# Side-chain swaps in a nanobody against a Cyclobacteriaceae nucleotidyltransferase

The starting design was a 126-residue nanobody that sat against its target, a nucleotidyltransferase from Cyclobacteriaceae, mainly through CDR2 and the adjoining framework.

Target sequence: MNFTHPAHQEMLFALIDGQVDFILIGGYAVIYHGYVRTTGDMDVWVKPTNENKEKLLNVFRKLRFDPEGVEIIAKMDFSGVVVFHVGVEPERIDFLSKVQGLNFDEAYNNKASLKVKNFQIPVLRLDDLITNKLLSGRTKDKADVEYLIKINQR

Starting nanobody sequence: QVQLQESGGGLVQAGGSLTLSCAVSGLTFSDYAMGWFRQAPGKEREFVAAISSSGGFAYYTDSVKGRFTISRDNAKNTVFLQMNSLKPEDTAVYYCAAVDSEKLGRYYEESYYDYWGQGTQVTVSS

Predicted complex (target, then binder):
């Protein structure tokens, strides 16, 4: 898989190095499962625990992200629902703790793996990706589902 | 003095889109974090989205996830809320708010923000 922007790859490597519990979802997961299309954003599903929050904050500090933003995230409760993004287009990265229709621990146990250099990046498995997109109801997500089913013969 | 003026509200059908703008004057905009709140009839005002003073971080309430995007243009002293896939439940008066980026507090609480606009009505018909 070729990453659209170097910042996306840098973040993924930093998340792995920081031992953050996450799963790559959304457009990159669609591309991983074989749908040849572009994606603008990177979507990262993080384990909904405050222990994982602390690991994520350390990654942001090592990458020298703006302290104002880091401190606001520090005050979030990751055991609840969090939704935020960092960066601006085209380098935007979305973080979320909840994915409709899915449980993090179950999805993580069933994850696919994308190998990039020495790194194994957790990616949402095909069935879970389809489940989430069917629940969303967006026209774009329906198109993704139709194509993914066709190319994977399910 | 400090003024925050929302615009872009109106009537839209469910599934439609609107872009709200909030023009800010009387402060050094790049020193301020910005937020959007909304108040439906008979309800308390609730947090929608916030953006850091640089624009590098943005935060959302769960109910608007994937549908709304907050952004800012510091050269134009303006914060925006792009609202897509609108639902009747999004019907509310939308307020922009500002807070000095050095102030400690919780971005989702009304009391965190020091300056407020007068609001713009968004009505989503089914």
């Amino acid at each position: 898989m070729n990453f659209t922007h170097p910042a996306h790859q840098e973040m993924l490597f930093a998340l792995i190095d920081g031992q953050v519990d996450f799963i790559l979802i959304g457009g990159y997961a669609v591309i991983y499962h074989g749908y040849v299309r572009t994606t603008g954003d990177m979507d990262v599903w993080v384990k909904p625990t405050n222990e994982n929050k602390e690991k994520l904050l350390n990654v942001f500090r090592k990458l020298r992200f703006d302290p104002e933003g880091v401190e606001i995230i520090a005050k979030m409760d990751f055991s609840g629902v969090v939704v935020f993004h960092v960066g601006v287009e085209p380098e935007r990265i979305d973080f979320l703790s909840k994915v409709q229709g899915l449980n993090f621990d179950e999805a993580y146990n069933n994850k696919a793996s994308l190998k990039v250099k020495n790194f194994q990046i957790p990616v949402l498995r095909l069935d879970d990706l389809i489940t989430n997109k069917l629940l969303s109801g967006r026209t774009k997500d329906k198109a993704d589902v139709e194509y993914l089913i066709k190319i994977n013969q399910r | 003095q400090v003024q925050l003026q929302e615009s872009g509200g109106g009537l839209v059908q469910a599934g439609g889109s609107l872009t709200l703008s909030c023009a800010v004057s009387g402060l050094t905009f790049s020193d301020y974090a910005m937020g959007w709140f909304r108040q439906a009839p008979g309800k308390e005002r609730e947090f929608v989205a916030a953006i850091s003073s640089s624009g590098g971080f943005a935060y959302y309430t769960d109910s608007v996830k994937g549908r709304f995007t907050i952004s800012r243009d510091n050269a134009k002293n303006t914060v925006f809320l792009q609202m897509n896939s609108l639902k009747p439940e999004d019907t509310a008066v939308y307020y922009c708010a500002a807070v000095d980026s050095e102030k400690l507090g919780r971005y989702y609480e009304e009391s965190y923000y020091d300056y407020w606009g007068q609001g713009t009505q968004v009505t989503v018909s089914s």

Residues are numbered sequentially along each chain, not by an antibody scheme. All structures and outcomes were computed rather than measured, with each effect judged by comparing modelled interfaces.

The binder's Gly56, Ala58 and Tyr60 formed backbone hydrogen bonds with target Gly87, His85 and Val83, respectively, along a target strand and the loop following it. Binder Phe57 and Tyr59 lay between that strand and a target helix, while Ser53 and Ser54 hydrogen-bonded to target Glu68 and Asp66. From CDR3, Ser101 and Tyr107 also rested against the helix region.

Each trial made one swap in the parent, meaning the best design so far, and was judged against it.

## Trial 1: E102R

On this prediction, E102R would make binding much weaker. The binder's Glu102, in CDR3, had no steady target contact, yet with arginine there the complex could not be modelled reliably. The charge reversal may have disturbed the loop, but the contacts offered no explanation.

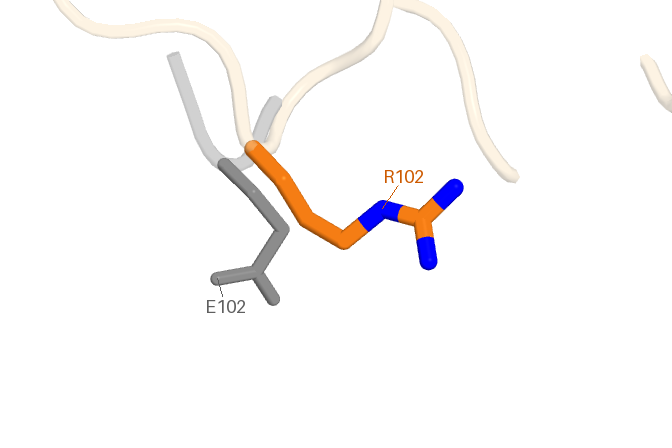
E102R, with no target residue close enough to draw; close-ups show the old side chain in gray, the new in orange and target residues in blue. In every panel, a dashed line is a polar contact in that particular model; a bond that most other predictions lack is treated as absent in the text.

## Trial 2: S53I

The predicted result for S53I was a large setback. Ser53 in CDR2 had hydrogen-bonded to target Glu68 through both backbone and side chain, and the variant had no dependable pose. Isoleucine removed the hydroxyl and added greasy bulk, probably a poor match for the carboxylate.

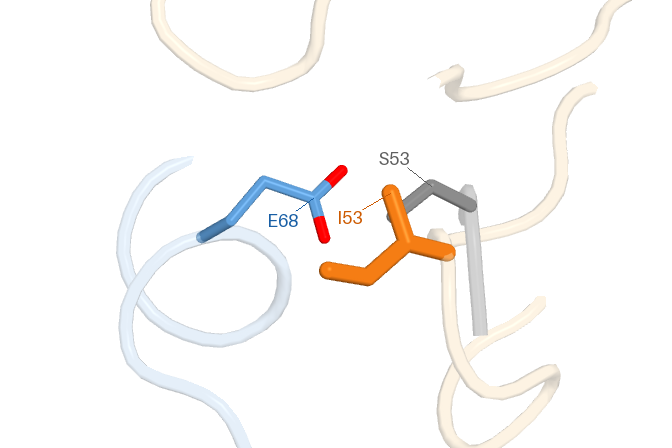
S53I beside target Glu68.

## Trial 3: F57H

Modelled binding of the F57H variant fell far below the parent's. Phe57 in CDR2 had nestled among target Phe65, Gly69, Ile73 and Val86, whereas the histidine variant's placement was uncertain. A polar ring presumably suited this hydrophobic pocket poorly.

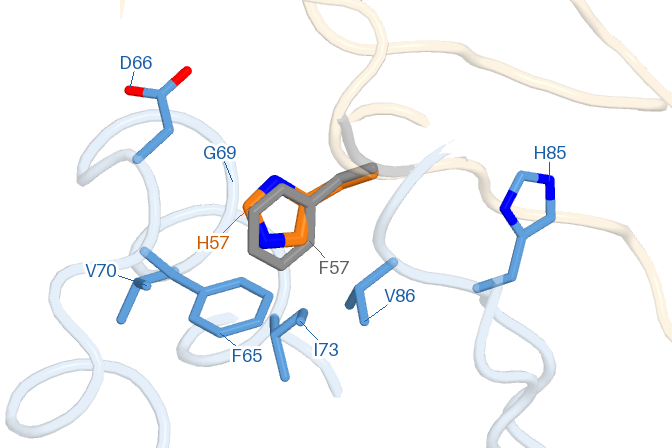
F57H laid onto the parent's pose, among target residues including Phe65, Gly69, Ile73 and Val86.

## Trial 4: S53D

For the S53D variant, expected binding was much weaker than the parent's. No convincing arrangement replaced the serine's hydrogen bonds to target Glu68. Aspartate is small and polar, but normally cannot donate a side-chain hydrogen bond, and its charge would repel the glutamate. Both swaps at this position thus pointed to a need for the hydroxyl donor.

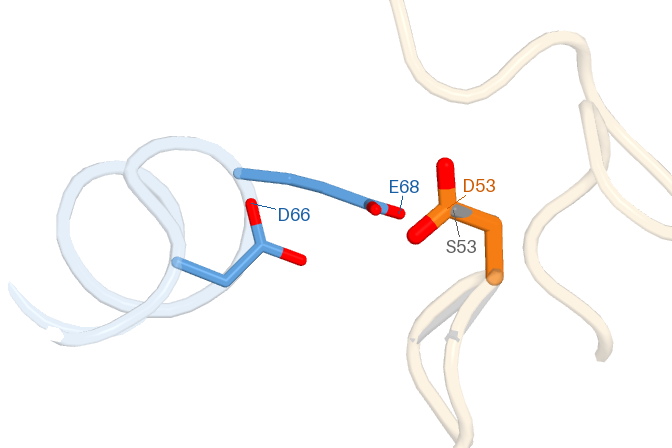
S53D laid onto the parent's pose, near target Asp66 and Glu68.

## Trial 5: S52G

By the same calculation, S52G would weaken binding greatly. The binder's Ser52 had only grazed target Glu68, yet the glycine variant found no settled position. So light a contact hardly explained the loss; glycine may instead have loosened the CDR2 turn.

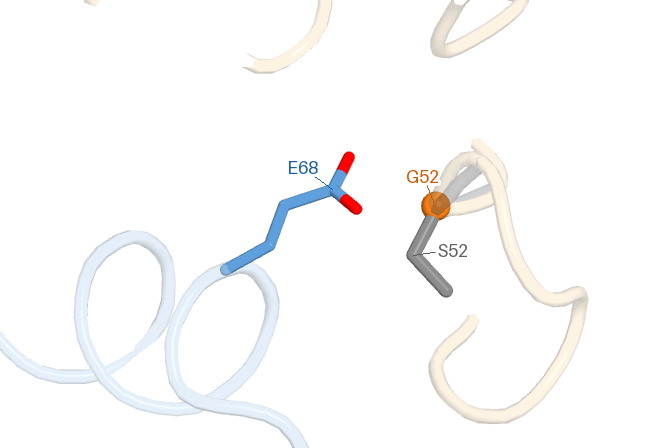
S52G laid onto the parent's pose, beside target Glu68.

## Trial 6: D31T

D31T came out as a predicted improvement. Neither aspartate nor threonine at this CDR1 position touched the target steadily, so contacts did not account for the gain. Removing a negative charge might have eased the approach to an acidic part of the target. This variant became the parent.

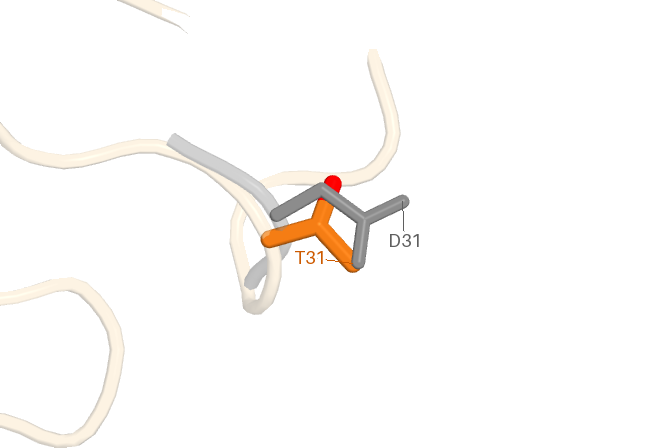
D31T, with no target residue close enough to draw.

## Trial 7: E102R

Tried on the parent carrying Thr31, E102R gave a large loss in computed binding. Neither the glutamate nor the arginine made a lasting target contact. With the same verdict in two backgrounds, an indirect role for binder Glu102 seemed plausible, though its nature remained unclear.

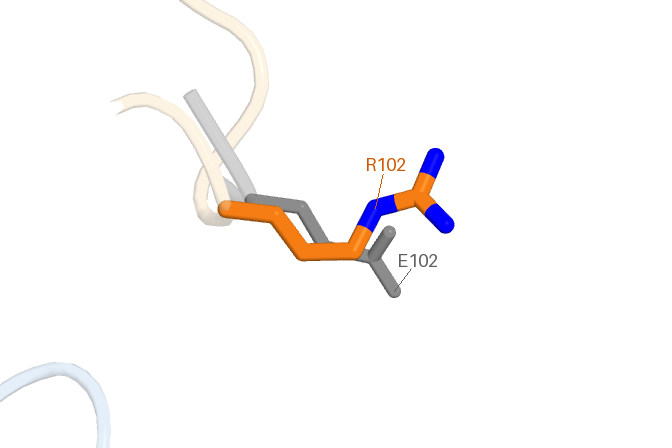
E102R in the Thr31 background, with no target residue close enough to draw.

## Trial 8: L104D

The L104D variant was expected to bind more strongly than the parent. Leu104 in CDR3 had merely brushed Lys75 on the target helix, whereas aspartate formed a salt bridge with it. The charge pair apparently outweighed the loss of a hydrogen bond from binder Tyr59 to the backbone of target Gly69. The swap was carried forward alongside D31T.

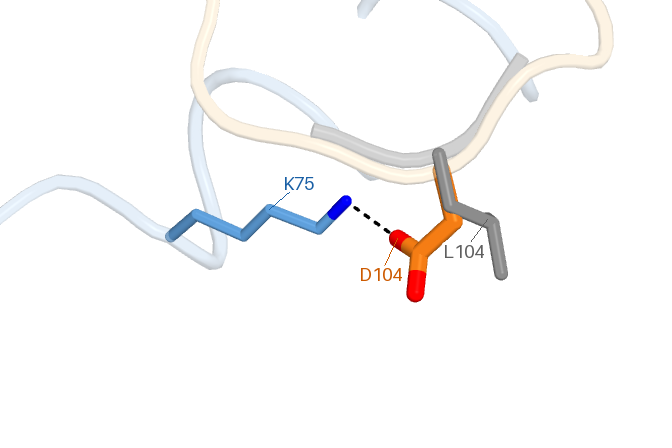
L104D beside target Lys75.

## Trial 9: D104Y

According to the model, D104Y would make binding much weaker. Tyrosine gave up the salt bridge to target Lys75 and leaned on target Glu71 instead. Relative to this parent, binder Ser54 gained a hydrogen bond to target Asp66 and binder Tyr59 gained packing against target Phe84, but these did not compensate. Charge seemed to matter more here than bulk, and Asp104 stayed.

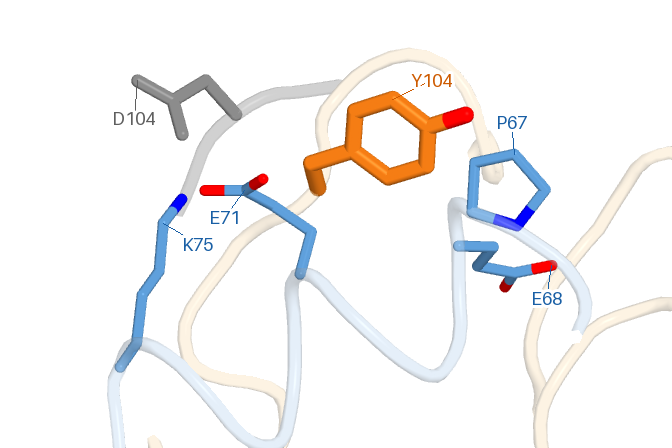
D104Y near target Pro67, Glu68, Glu71 and Lys75.

## Trial 10: A33L

The prediction for A33L was an improvement. Ala33 in CDR1 had lightly touched target Glu68, and leucine reached target Ile72 as well, though both contacts were faint. Elsewhere, binder Phe57 added packing against target Val70 and Tyr59 recovered its hydrogen bond to target Gly69, while Ser52 lost its packing on target Glu68. Leucine may therefore have helped by seating its neighbours better. It joined Thr31 and Asp104 in the parent.

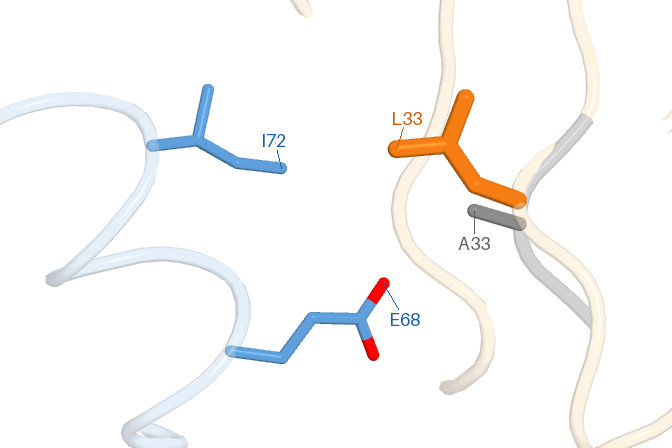
A33L near target Glu68 and Ile72.

## Trial 11: F57Y

In modelled binding, F57Y was a large loss relative to the parent. Phe57 had filled the pocket of target Phe65, Gly69, Val70, Ile73 and Val86, and the tyrosine variant could not be placed with confidence. Only a hydroxyl had been added, suggesting that the pocket had no room or partner for a polar group.

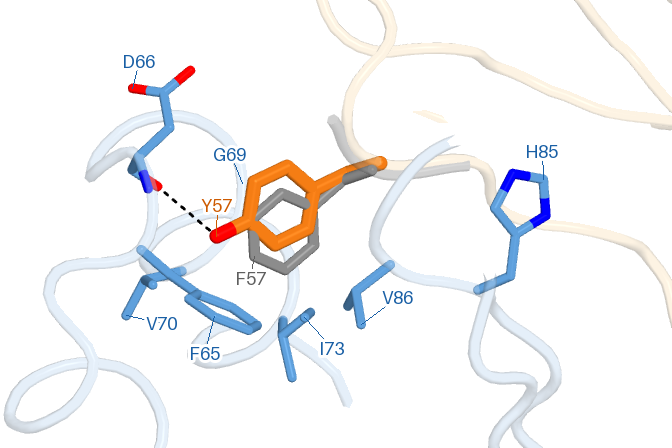
F57Y among target residues including Phe65, Gly69, Val70, Ile73 and Val86.

## Trial 12: L33W

For L33W, predicted binding was far weaker than the parent's. Leucine had just reached target Glu68 and Ile72, while tryptophan left the binding mode unresolved. The indole was probably too large for a space that accepted alanine and leucine.

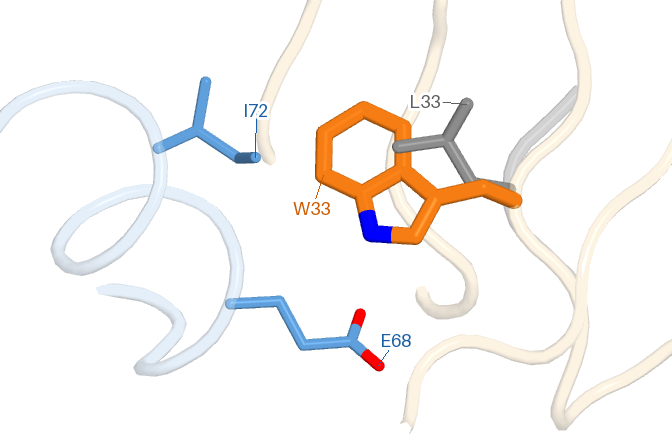
L33W near target Glu68 and Ile72.

## Trial 13: S54T

On this prediction, S54T would leave binding about the same. The binder's Ser54 had hydrogen-bonded to target Asp66, whereas threonine only skimmed Asp66 and Glu68. That bond thus appeared dispensable, at least with a similar side chain in place. The parent kept its serine.

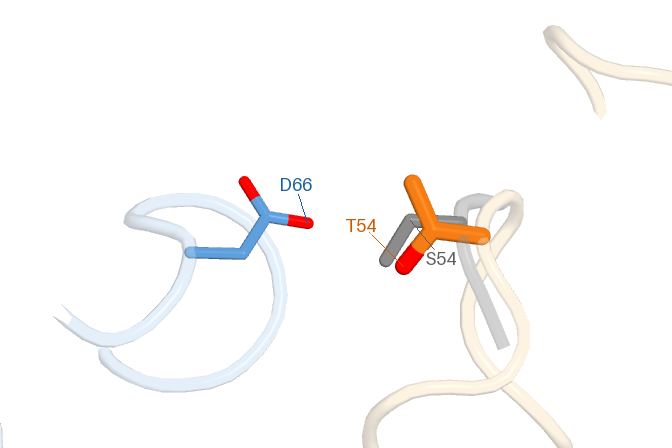
S54T beside target Asp66.

## Trial 14: L33T

L33T amounted to a predicted setback. Threonine made a hydrogen bond to target Glu68 but gave up leucine's light touch on target Ile72. A medium-sized hydrophobic side chain seemed to be worth more here than an added polar bond, and Leu33 was retained.

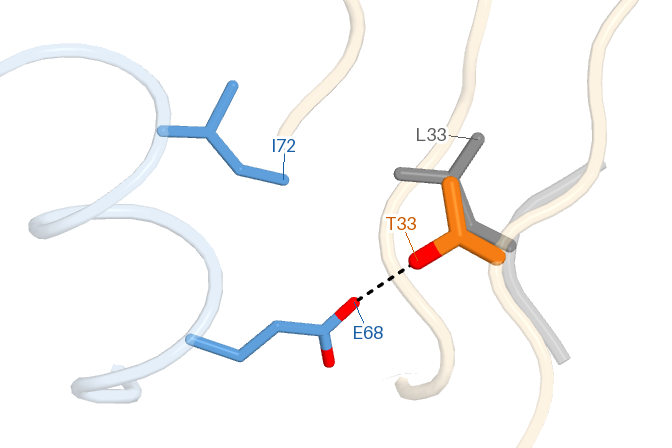
L33T near target Glu68 and Ile72.

## Trial 15: G56D

Computed binding of the G56D variant was roughly level with the parent's. Both glycine and aspartate at this CDR2 position made a backbone-to-backbone hydrogen bond with target Gly87. Because that contact used no side-chain atoms, it could plausibly accommodate the change. The swap was not carried forward.

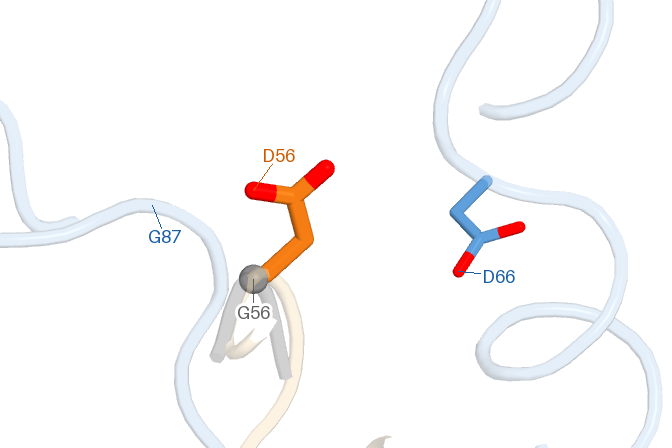
G56D near target Asp66 and Gly87.

## Trial 16: F57N

The F57N variant was expected to bind far more weakly than the parent. Phenylalanine's packing against target Phe65, Gly69, Val70, Ile73 and Val86 gave way to an uncertain pose. Asparagine was both smaller and more polar; like histidine and tyrosine, it probably brought polar atoms into a site suited to hydrocarbon.

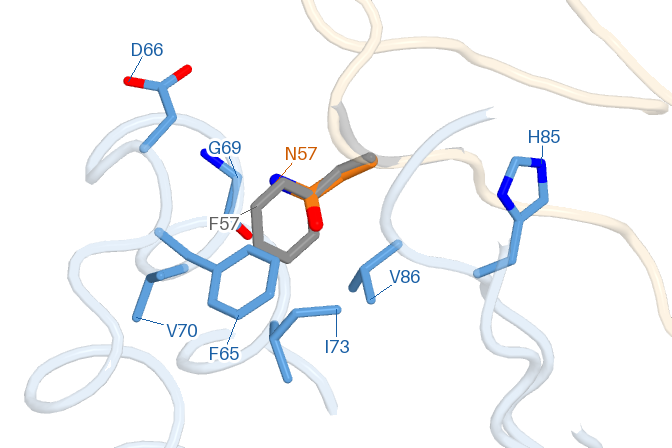
F57N laid onto the parent's pose, among target residues including Phe65, Gly69, Val70, Ile73 and Val86.

## The final design

The best design carried D31T+A33L+L104D. It was predicted to bind far better than the starting nanobody, with a confidently modelled interface.

Final nanobody sequence: QVQLQESGGGLVQAGGSLTLSCAVSGLTFSTYLMGWFRQAPGKEREFVAAISSSGGFAYYTDSVKGRFTISRDNAKNTVFLQMNSLKPEDTAVYYCAAVDSEKDGRYYEESYYDYWGQGTQVTVSS

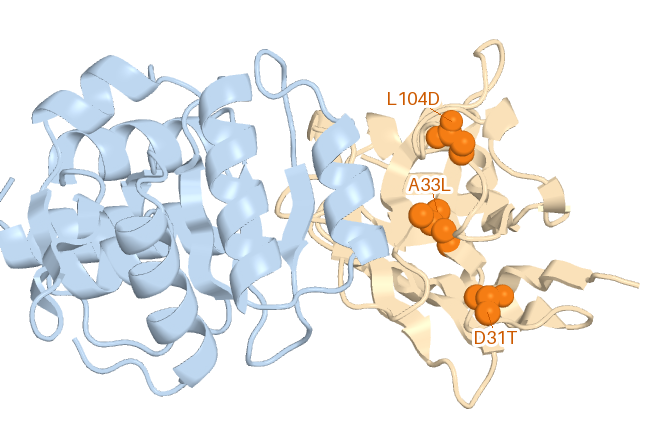
The final complex, with the target in pale blue, the binder in pale orange and the side chains that differ from the start as orange spheres.

## What this target wants from a binder

The predictions favored keeping the CDR2 core. Binder position 57 called for phenylalanine in the hydrophobic pocket between the target's helix and strand. Position 53 called for serine's small hydroxyl facing target Glu68, and Ser52 was better left in place.

Beside this core, binder residues 56, 58 and 60 supplied backbone pairing with target Gly87, His85 and Val83. Binder Tyr59 covered target Ile72, Ile73, Met76 and Phe84, with Tyr107 also packing on target Ile72 and Met76. The framework added contacts from Asp62 to target Val81, Lys65 to target Val83 and Lys98, and Thr69 to target Arg92. Of these positions only 56 was varied, so the case for the rest came from the modelled structure alone.

At the rim, the predictions favored aspartate at binder position 104 opposite target Lys75, a medium-sized hydrophobic residue such as leucine at 33, and threonine over aspartate at 31. Threonine at 54 and aspartate at 56 were tolerated without benefit.

The predictions argued against polar groups at binder position 57, greasy bulk or negative charge at 53, glycine at 52, tryptophan or threonine at 33, and tyrosine at 104. They also disfavored arginine at 102, even though that position made no steady contact with the target.